# Designing a nanobody against a hemerythrin-like protein

The starting design is a nanobody of 124 residues with three binding loops, CDR1, CDR2 and CDR3, and modelling finds no dependable way for it to sit on its target. That target is a hemerythrin-like metal-binding domain-containing protein from Gammaproteobacteria, possibly represented by a single domain. All structures and binding effects here are computed, and none is measured.

Target sequence: MPLMDWSDAYQLGLPLMDDTHQEFVALVNKTHDANNADFKVLFTELLTHTQAHFDKENQLMVATKFPALGEHQAEHQRVINELKQFKQRVDKGMISFGRAYIKDRLPEWFALHTKTMDSALAVHLQRVNYSA

Starting nanobody: QVQLQESGGGLVQTGGSLRLSCKASGRTSSIFLMAWSRQAPGKQREFVASIFKFSGITYYSGSVKGRFTVSRDNAKETVYLQMNDLKPEDSAVYYCAAEKPGSDDDSSSLYDYWGRGTQVTVSS

A model of the two together, with the target as the first chain:
């Protein structure tokens, strides 16, 4: 049974966001299930994916003058900093710290962030007729 | 099963360009990331670049960033590696690889599928 179940409740109606979110869920599940050697590489893939995803959303928020830009960008930066700190521990062989983060912190964060902040952004992008 | 077939390798002079292709066939719907790795004689296989199938997010090794570009054509089930400003140290067999979601077991390899490789030789 995977750590995270993708469901239609996570769909926001924008392929740009939905495709990336589905990949995030798949990557978190693969990282959770990985042996220690693969875990290090997959954690780096997860950080890279998340950074690129947040960078794209930040660009969209700026380009469309999203009213909650500041709050959303700050949450993105908080999560990226968190991931980077755990990556440093994982790179030093402290795998259990990374496993706990993947298991205990990321799924709850993703569910809440997607339902709240990303949902607001998706509604805004649809209202300004953005379709990229 | 997924089969990966590389093409486009060859001999090129320093500073030149080559474009590699990797065509995937079979049960390709299970693939979420495709990657390029390379192996020079006497060296370990090393990561070059990757691209996520659906989002198109890319990642590059430091040694090729700015010179190589990975791209995809999902309709053709093909990933490309455009290699510019080639250097002698880029000479290697280039392998296409693919990841599927989930993990089967204690595999020593992160990638679930590998191509047979294509030779790139950069002359001085």
């Amino acid at each position: 049974m995977p750590l995270m179940d993708w469901s239609d409740a996570y769909q926001l109606g924008l392929p740009l966001m939905d495709d990336t979110h589905q990949e995030f869920v798949a990557l978190v599940n693969k990282t959770h299930d990985a042996n220690n050697a693969d875990f290090k590489v997959l954690f780096t893939e997860l950080l890279t994916h998340t950074q690129a995803h947040f960078d794209k959303e930040n660009q969209l928020m700026v380009a469309t003058k999203f009213p909650a830009l500041g709050e959303h960008q700050a949450e993105h930066q908080r999560v990226i900093n968190e991931l980077k700190q755990f990556k440093q521990r994982v790179d030093k062989g402290m795998i259990s710290f990374g496993r706990a983060y993947i298991k205990d912190r990321l799924p709850e964060w993703f569910a809440l962030h997607t339902k709240t902040m990303d949902s607001a952004l998706a509604v805004h992008l649809q209202r300004v007729n953005y379709s990229a | 099963q997924v089969q990966l077939q590389e093409s486009g390798g060859g001999l090129v002079q320093t500073g030149g360009s080559l474009r590699l292709s990797c065509k995937a066939s079979g049960r390709t719907s299970s693939i979420f990331l495709m990657a390029w790795s390379r192996q020079a004689p006497g060296k370990q296989r090393e990561f070059v670049a990757s691209i996520f199938k659906f989002s198109g997010i890319t990642y590059y090794s430091g040694s090729v960033k700015g010179r190589f570009t990975v791209s995809r054509d999902n309709a053709k089930e093909t990933v490309y590696l455009q290699m510019n400003d080639l250097k002698p140290e880029d000479s290697a067999v280039y392998y296409c690889a693919a990841e599927k979601p989930g993990s089967d077991d204690d595999s020593s390899s992160l990638y679930d599928y590998w191509g047979r490789g294509t030779q790139v030789t950069v002359s001085s």

Residues are numbered sequentially along each chain, without an antibody numbering scheme. Every swap is in the nanobody. Each mutant is built on the baseline, the best design so far, and replaces it only by ranking better.

## CDR2 positions 52 and 55

The first mutant has lysine in place of Ser55, which has no established contact. Predicted binding is reduced. The longer, positively charged side chain leaves the nanobody's placement uncertain, so the starting design remains the baseline.

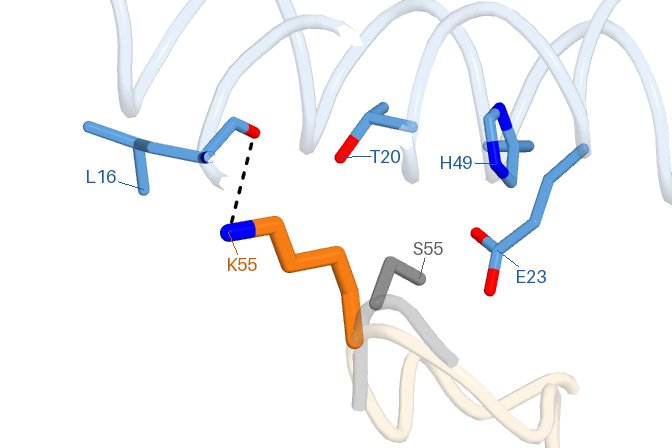
Lysine in place of Ser55 with target Leu16, Thr20, Glu23 and His49; close-ups show the old side chain gray, the new one orange and target residues blue. Throughout, dashed lines are the polar contacts of just the one model drawn; the text goes by what most predictions agree on, which may be fewer bonds.

The next swap puts valine in place of Phe52, whose partners are also unknown. This mutant ranks worse. Valine is hydrophobic but much smaller, and without a reliable complex the loss cannot be traced to any contact.

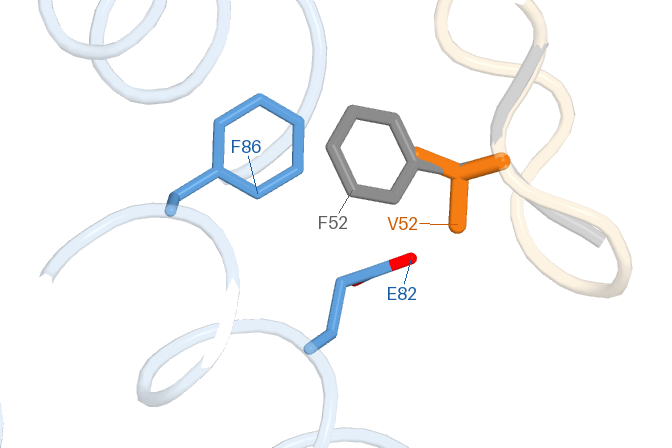
Valine in place of Phe52 with target Glu82 and Phe86, the old binder overlaid on the new pose.

Leucine in place of Phe52 retains more of the original bulk. Predicted binding is reduced, and the pose stays unresolved. Both aliphatic replacements fall short, which may indicate a preference for the aromatic ring.

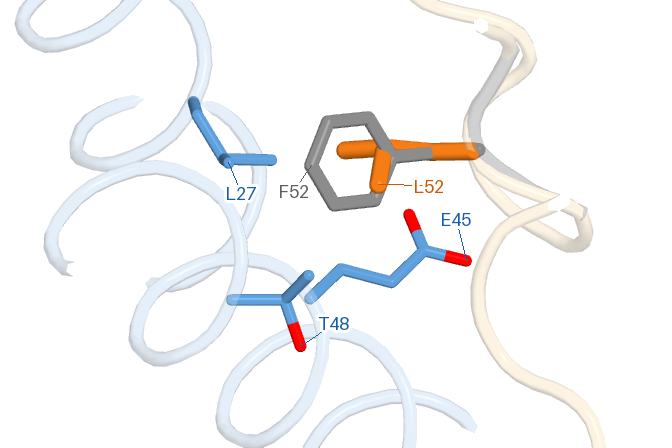
Leucine in place of Phe52 with target Leu27, Glu45 and Thr48, the old binder overlaid on the new pose.

## Positions across the three loops

In CDR3, a double mutant has tyrosine in place of both Ser109 and Leu110, neither of which has a defined partner. It ranks worse and is set aside. Aromatic rings often anchor antibody interfaces, but these two produce no convincing fit.

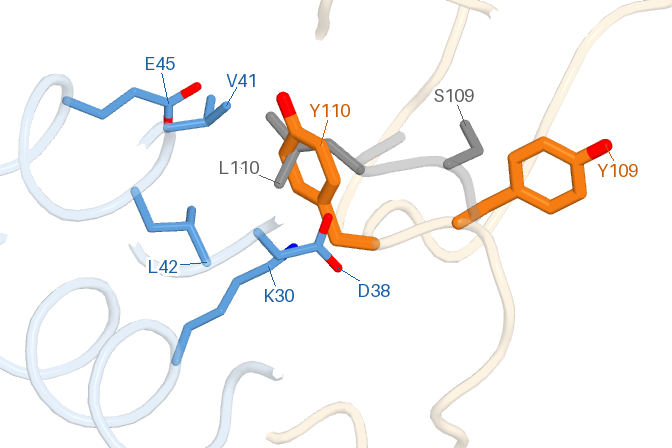
Tyrosines in place of Ser109 and Leu110 with target Lys30, Asp38, Val41, Leu42 and Glu45.

Threonine in place of Leu33 makes a CDR1 side chain shorter and more polar. The result is reduced predicted binding. Neither version has trustworthy contacts, leaving the cause open.

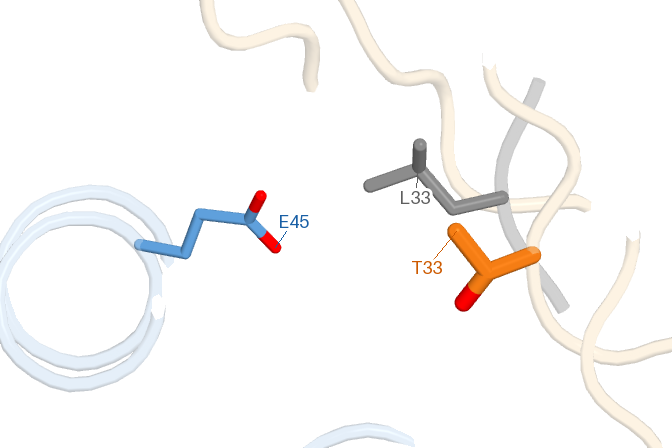
Threonine in place of Leu33 with target Glu45.

Two CDR2 neighbours change together, with lysine in place of Phe54 and histidine in place of Ser55. The pair ranks worse than the baseline. The loop trades a hydrophobic ring for a charge and gains bulk next door, yet finds no definite site.

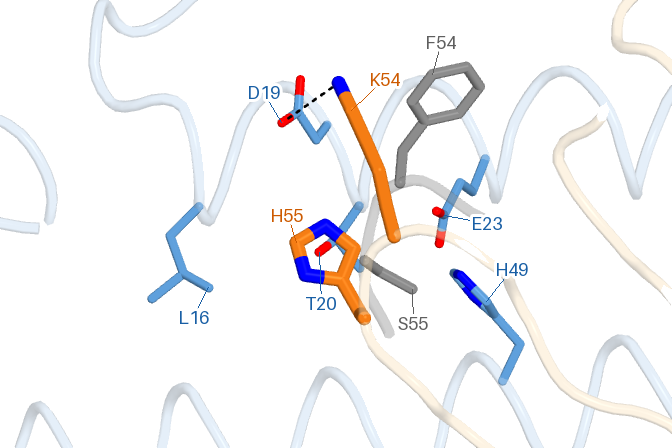
Lysine in place of Phe54 and histidine in place of Ser55 with target Asp19, Thr20, Glu23 and His49.

Another CDR3 mutant carries tryptophan in place of Ser109 and glutamate in place of Asp112. Predicted binding is reduced. One swap adds a large ring and the other lengthens an acid, but the uncertain model cannot show which matters.

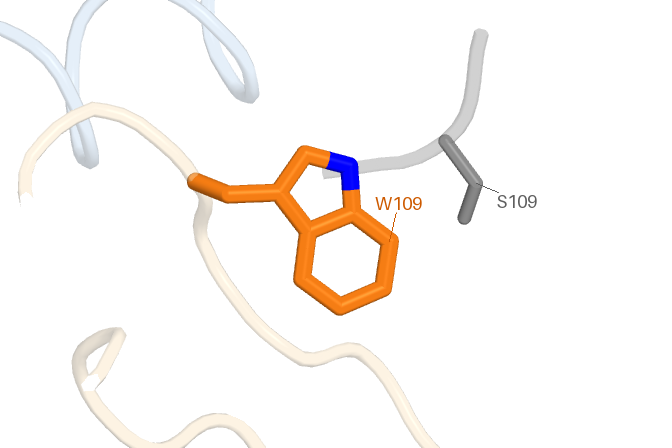
Tryptophan in place of Ser109, the old binder overlaid on the new pose, with no target residue near enough to draw.

Glycine in place of Leu33 removes a CDR1 side chain, while valine in place of Glu99 removes a CDR3 charge. This combination ranks worse, with no reliable placement. Both mutants that shrink Leu33 lose ground, although the second swap confounds the comparison here.

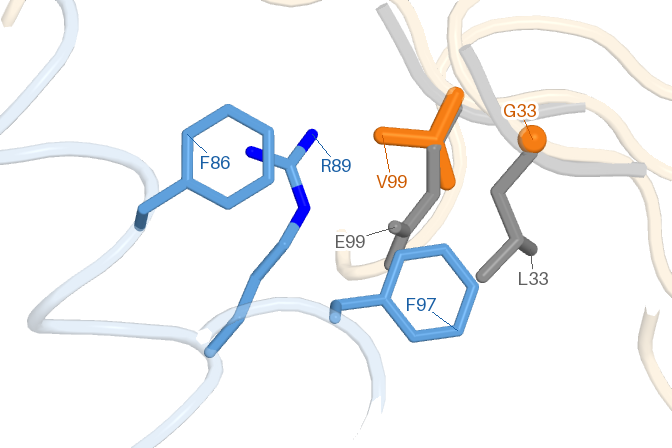
Glycine in place of Leu33 and valine in place of Glu99 with target Phe86, Arg89 and Phe97, the old binder overlaid on the new pose.

Methionine in place of Ser55 is paired with glycine in place of Asp106 in CDR3. The mutant ranks worse and has no settled pose. Lysine, histidine and methionine are all larger than serine, so size at position 55 may matter, though only lysine is tested alone.

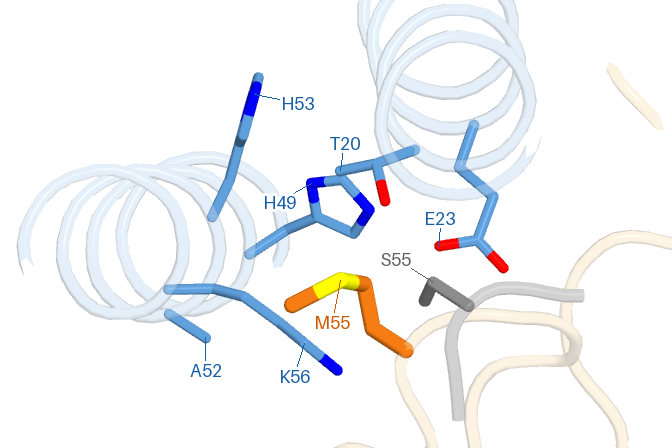
Methionine in place of Ser55 with target Thr20, Glu23, His49, Ala52, His53 and Lys56.

Aspartate in place of Lys100 reverses a charge in CDR3. Predicted binding is reduced. The loop is already rich in acids and may tolerate another poorly, but no dependable contacts support that idea.

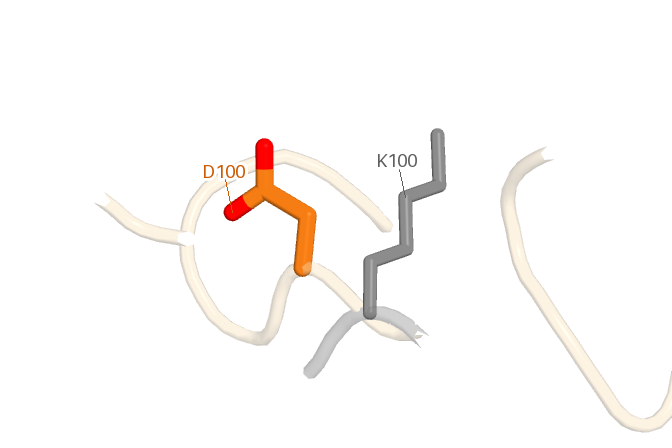
Aspartate in place of Lys100, with no target residue near enough to draw.

## CDR2 positions 52 to 59

This mutant has histidine in place of Phe52 and asparagine in place of Lys53, neither with known contacts. It ranks worse, and its placement is uncertain. A polar ring may be a poor substitute for phenylalanine, although losing the neighbouring charge could equally be responsible.

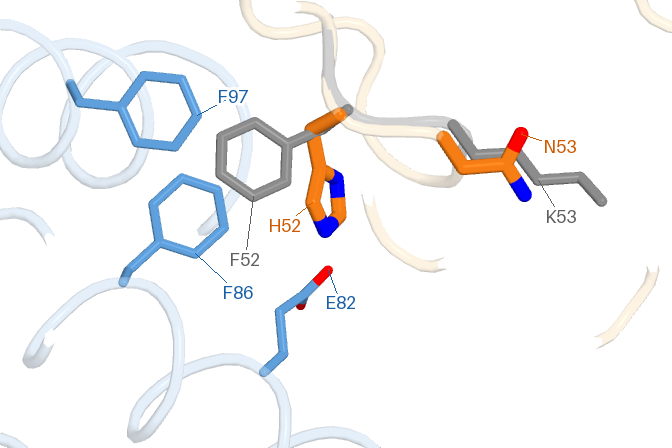
Histidine in place of Phe52 and asparagine in place of Lys53 with target Glu82, Phe86 and Phe97, the old binder overlaid on the new pose.

Alanine in place of Ile57 trims a branched side chain to a methyl group. Predicted binding is reduced. Lost hydrophobic surface is a plausible cause, but neither model is firm enough to identify a partner.

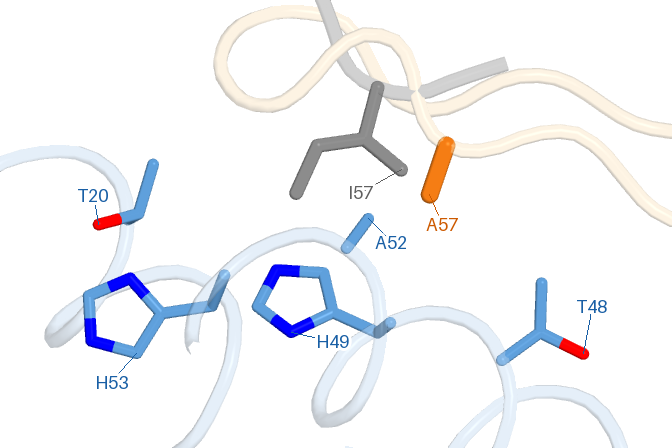
Alanine in place of Ile57 with target Thr20, Thr48, His49, Ala52 and His53.

Two aromatic residues without established contacts change together, with leucine in place of Phe54 and aspartate in place of Tyr59. Predicted binding is greatly improved, and both swaps enter the baseline.

The nanobody now has a credible pose on the target's helices. Leu54 rests against target Asp19 and Glu23, and its backbone hydrogen-bonds to Glu23, while Asp59 lies against target Thr48. The smaller side chains may let CDR2 approach closely enough for that backbone bond. Neither swap is tested alone, so the gain belongs to the pair.

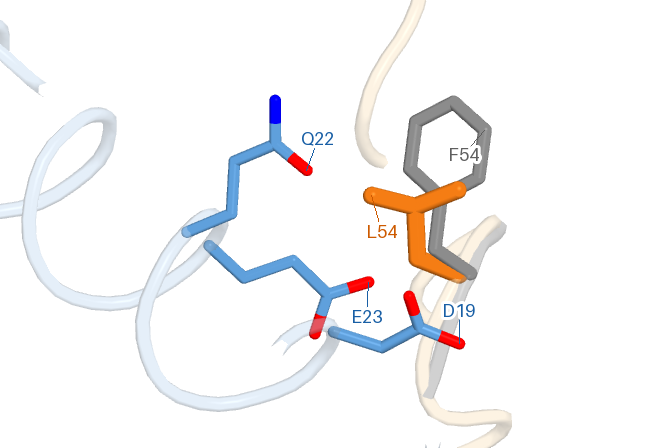
Leucine in place of Phe54 with target Asp19, Gln22 and Glu23.

The next mutant has glycine in place of Ser55 and arginine in place of Gly102 in CDR3. In the baseline, Ser55 hydrogen-bonds to target Glu23 through both backbone and side chain, and Gly102 only grazes target Lys30. The mutant ranks far worse and is discarded.

The defined pose disappears. Glycine removes the hydroxyl and loosens the backbone, while arginine may bring bulk and positive charge too near Lys30. Either could explain the loss. Taken with the earlier mutants, this suggests that position 55 suits a small hydrogen-bond donor.

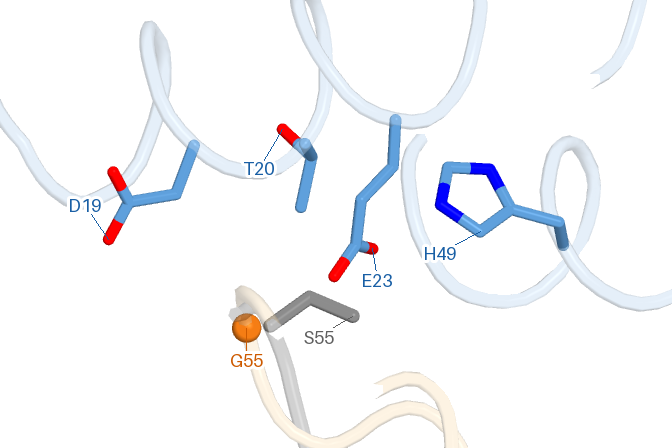
Glycine in place of Ser55 with target Asp19, Thr20, Glu23 and His49, the mutant overlaid on the earlier design's pose.

## CDR3 and the surface around target Lys30

Leucine in place of Glu99 is combined with glycine in place of Ser109. Glu99 forms a salt bridge with target Lys30 but also sits near the like charge of target Glu45, and Ser109 brushes target Asp38. Predicted binding is reduced, so the baseline stands.

The nanobody adopts a different pose, in which neither new residue keeps a steady contact. Leucine removes the repulsion but also the salt bridge, and may offer too little to this charged patch. Added flexibility from glycine could contribute.

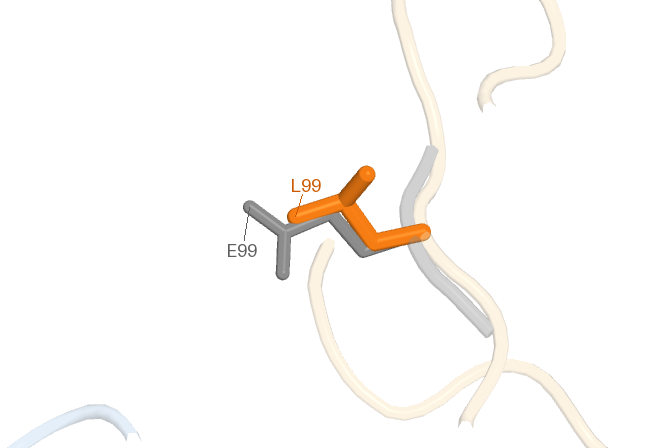
Leucine in place of Glu99, the old binder overlaid on the new pose, with no target residue near enough to draw.

Further along the loop, a mutant has glutamine in place of Ser109 and methionine in place of Leu110. The serine makes only its glancing contact with target Asp38, whereas the leucine nestles against target Val41 and Leu42. This mutant ranks worse and is dropped.

Gln109 and Met110 keep the same partners, and the nanobody's Glu99 gains packing against Lys30, so the contacts do not explain the decline. Branched leucine may simply fit the hydrophobic patch better than flexible methionine.

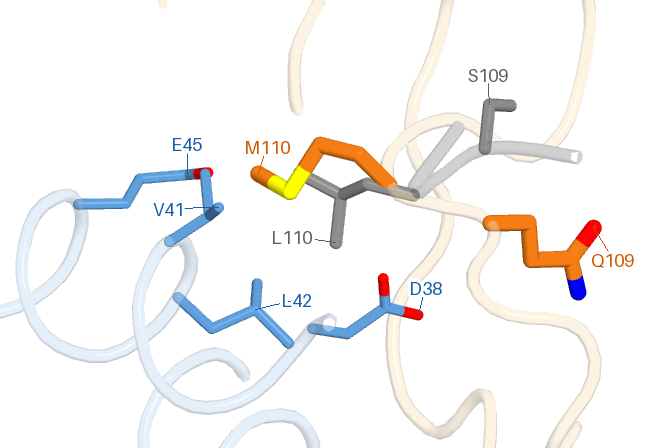
Glutamine in place of Ser109 and methionine in place of Leu110 with target Asp38, Val41, Leu42 and Glu45.

Arginine in place of Glu99 reverses the charge of the residue that pairs with target Lys30 and lies close to target Glu45. The mutant ranks far better and becomes the baseline.

Arg99 forms a salt bridge with Glu45 and packs alongside Lys30, and the nanobody's Ser109 gains a backbone hydrogen bond to Lys30. The gain comes despite lost packing of Phe32 and Phe52 against target Leu27, and of Asp59 against target Thr48. Turning repulsion from Glu45 into attraction is the likely reason, something neither valine nor leucine could do. Because this swap is made alone, the improvement can be assigned to it.

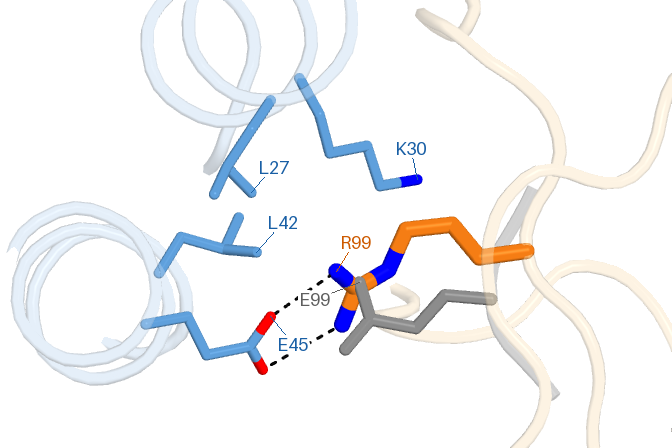
Arginine in place of Glu99 with target Leu27, Lys30, Leu42 and Glu45.

## CDR1 and CDR3 near target Ala26

This mutant has leucine in place of Phe32 in CDR1 and arginine in place of Pro101 in CDR3. Phe32 leans against target Ala26, which Pro101 only just reaches. Predicted binding is improved, and both swaps are kept.

Leu32 contacts target Glu23 as well as Ala26, Arg101 hydrogen-bonds to target Gln22, and Asp59 regains its contact with target Thr48. Leucine may fit the helix surface more closely, while arginine supplies reach and hydrogen-bond donors that proline lacks. Their separate contributions are unknown.

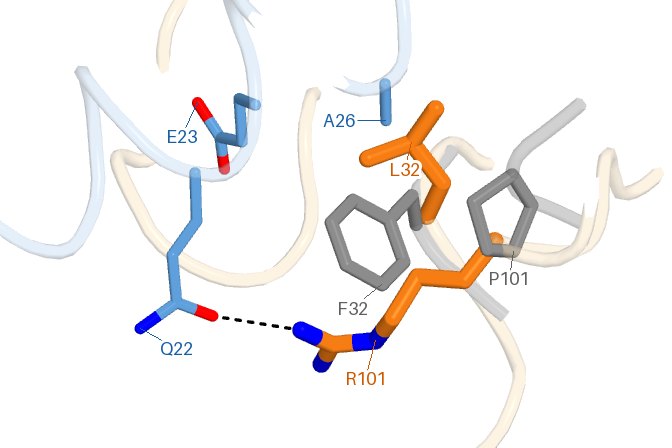
Leucine in place of Phe32 and arginine in place of Pro101 with target Gln22, Glu23 and Ala26.

## The interface as a whole

That last mutant is the best design overall. It carries Leu32, Leu54, Asp59, Arg99 and Arg101, ranks far better than the start, and has a confidently predicted interface.

Final nanobody: QVQLQESGGGLVQTGGSLRLSCKASGRTSSILLMAWSRQAPGKQREFVASIFKLSGITDYSGSVKGRFTVSRDNAKETVYLQMNDLKPEDSAVYYCAARKRGSDDDSSSLYDYWGRGTQVTVSS

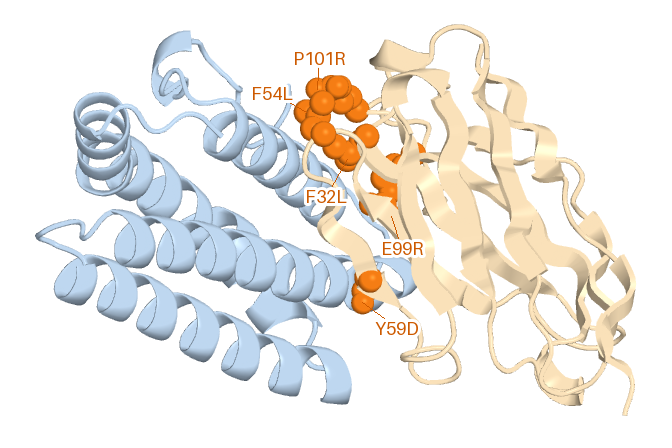
The whole final complex, with the target pale blue, the nanobody pale orange and side chains that differ from the start as orange spheres.

The predictions favor a binder that spans the target's helical surface from Asp19 to His53. Target Glu23 is a focal point, accepting hydrogen bonds from the nanobody's Leu54 backbone and from Ser55, with Leu32, Phe52 and Leu54 packed around it. Medium-sized hydrophobic residues suit positions 32 and 54, phenylalanine suits 52, and serine suits 55. Ile57 covers target His49 and Ala52, while the short Asp59 meets target Thr48.

In CDR3, the clearest predicted preference is for a long, positive side chain at 99 to pair with target Glu45. A long donor at 101 reaches target Gln22, Ser107 and the Ser109 backbone hydrogen-bond to target Lys30, and Leu110 covers target Asp38, Val41 and Leu42. The nanobody's Asp105 remains near the like charge of target Asp33, a possible weakness that no mutant tests.

The predictions argue against an acid at 99 and against shrinking Leu33, Phe52 or Ile57, although the evidence for those three comes from uncertain poses. Replacing Ser55, Ser109 or Leu110, or adding bulk at Gly102, is also disfavored, with the caution that most such swaps are tested in pairs.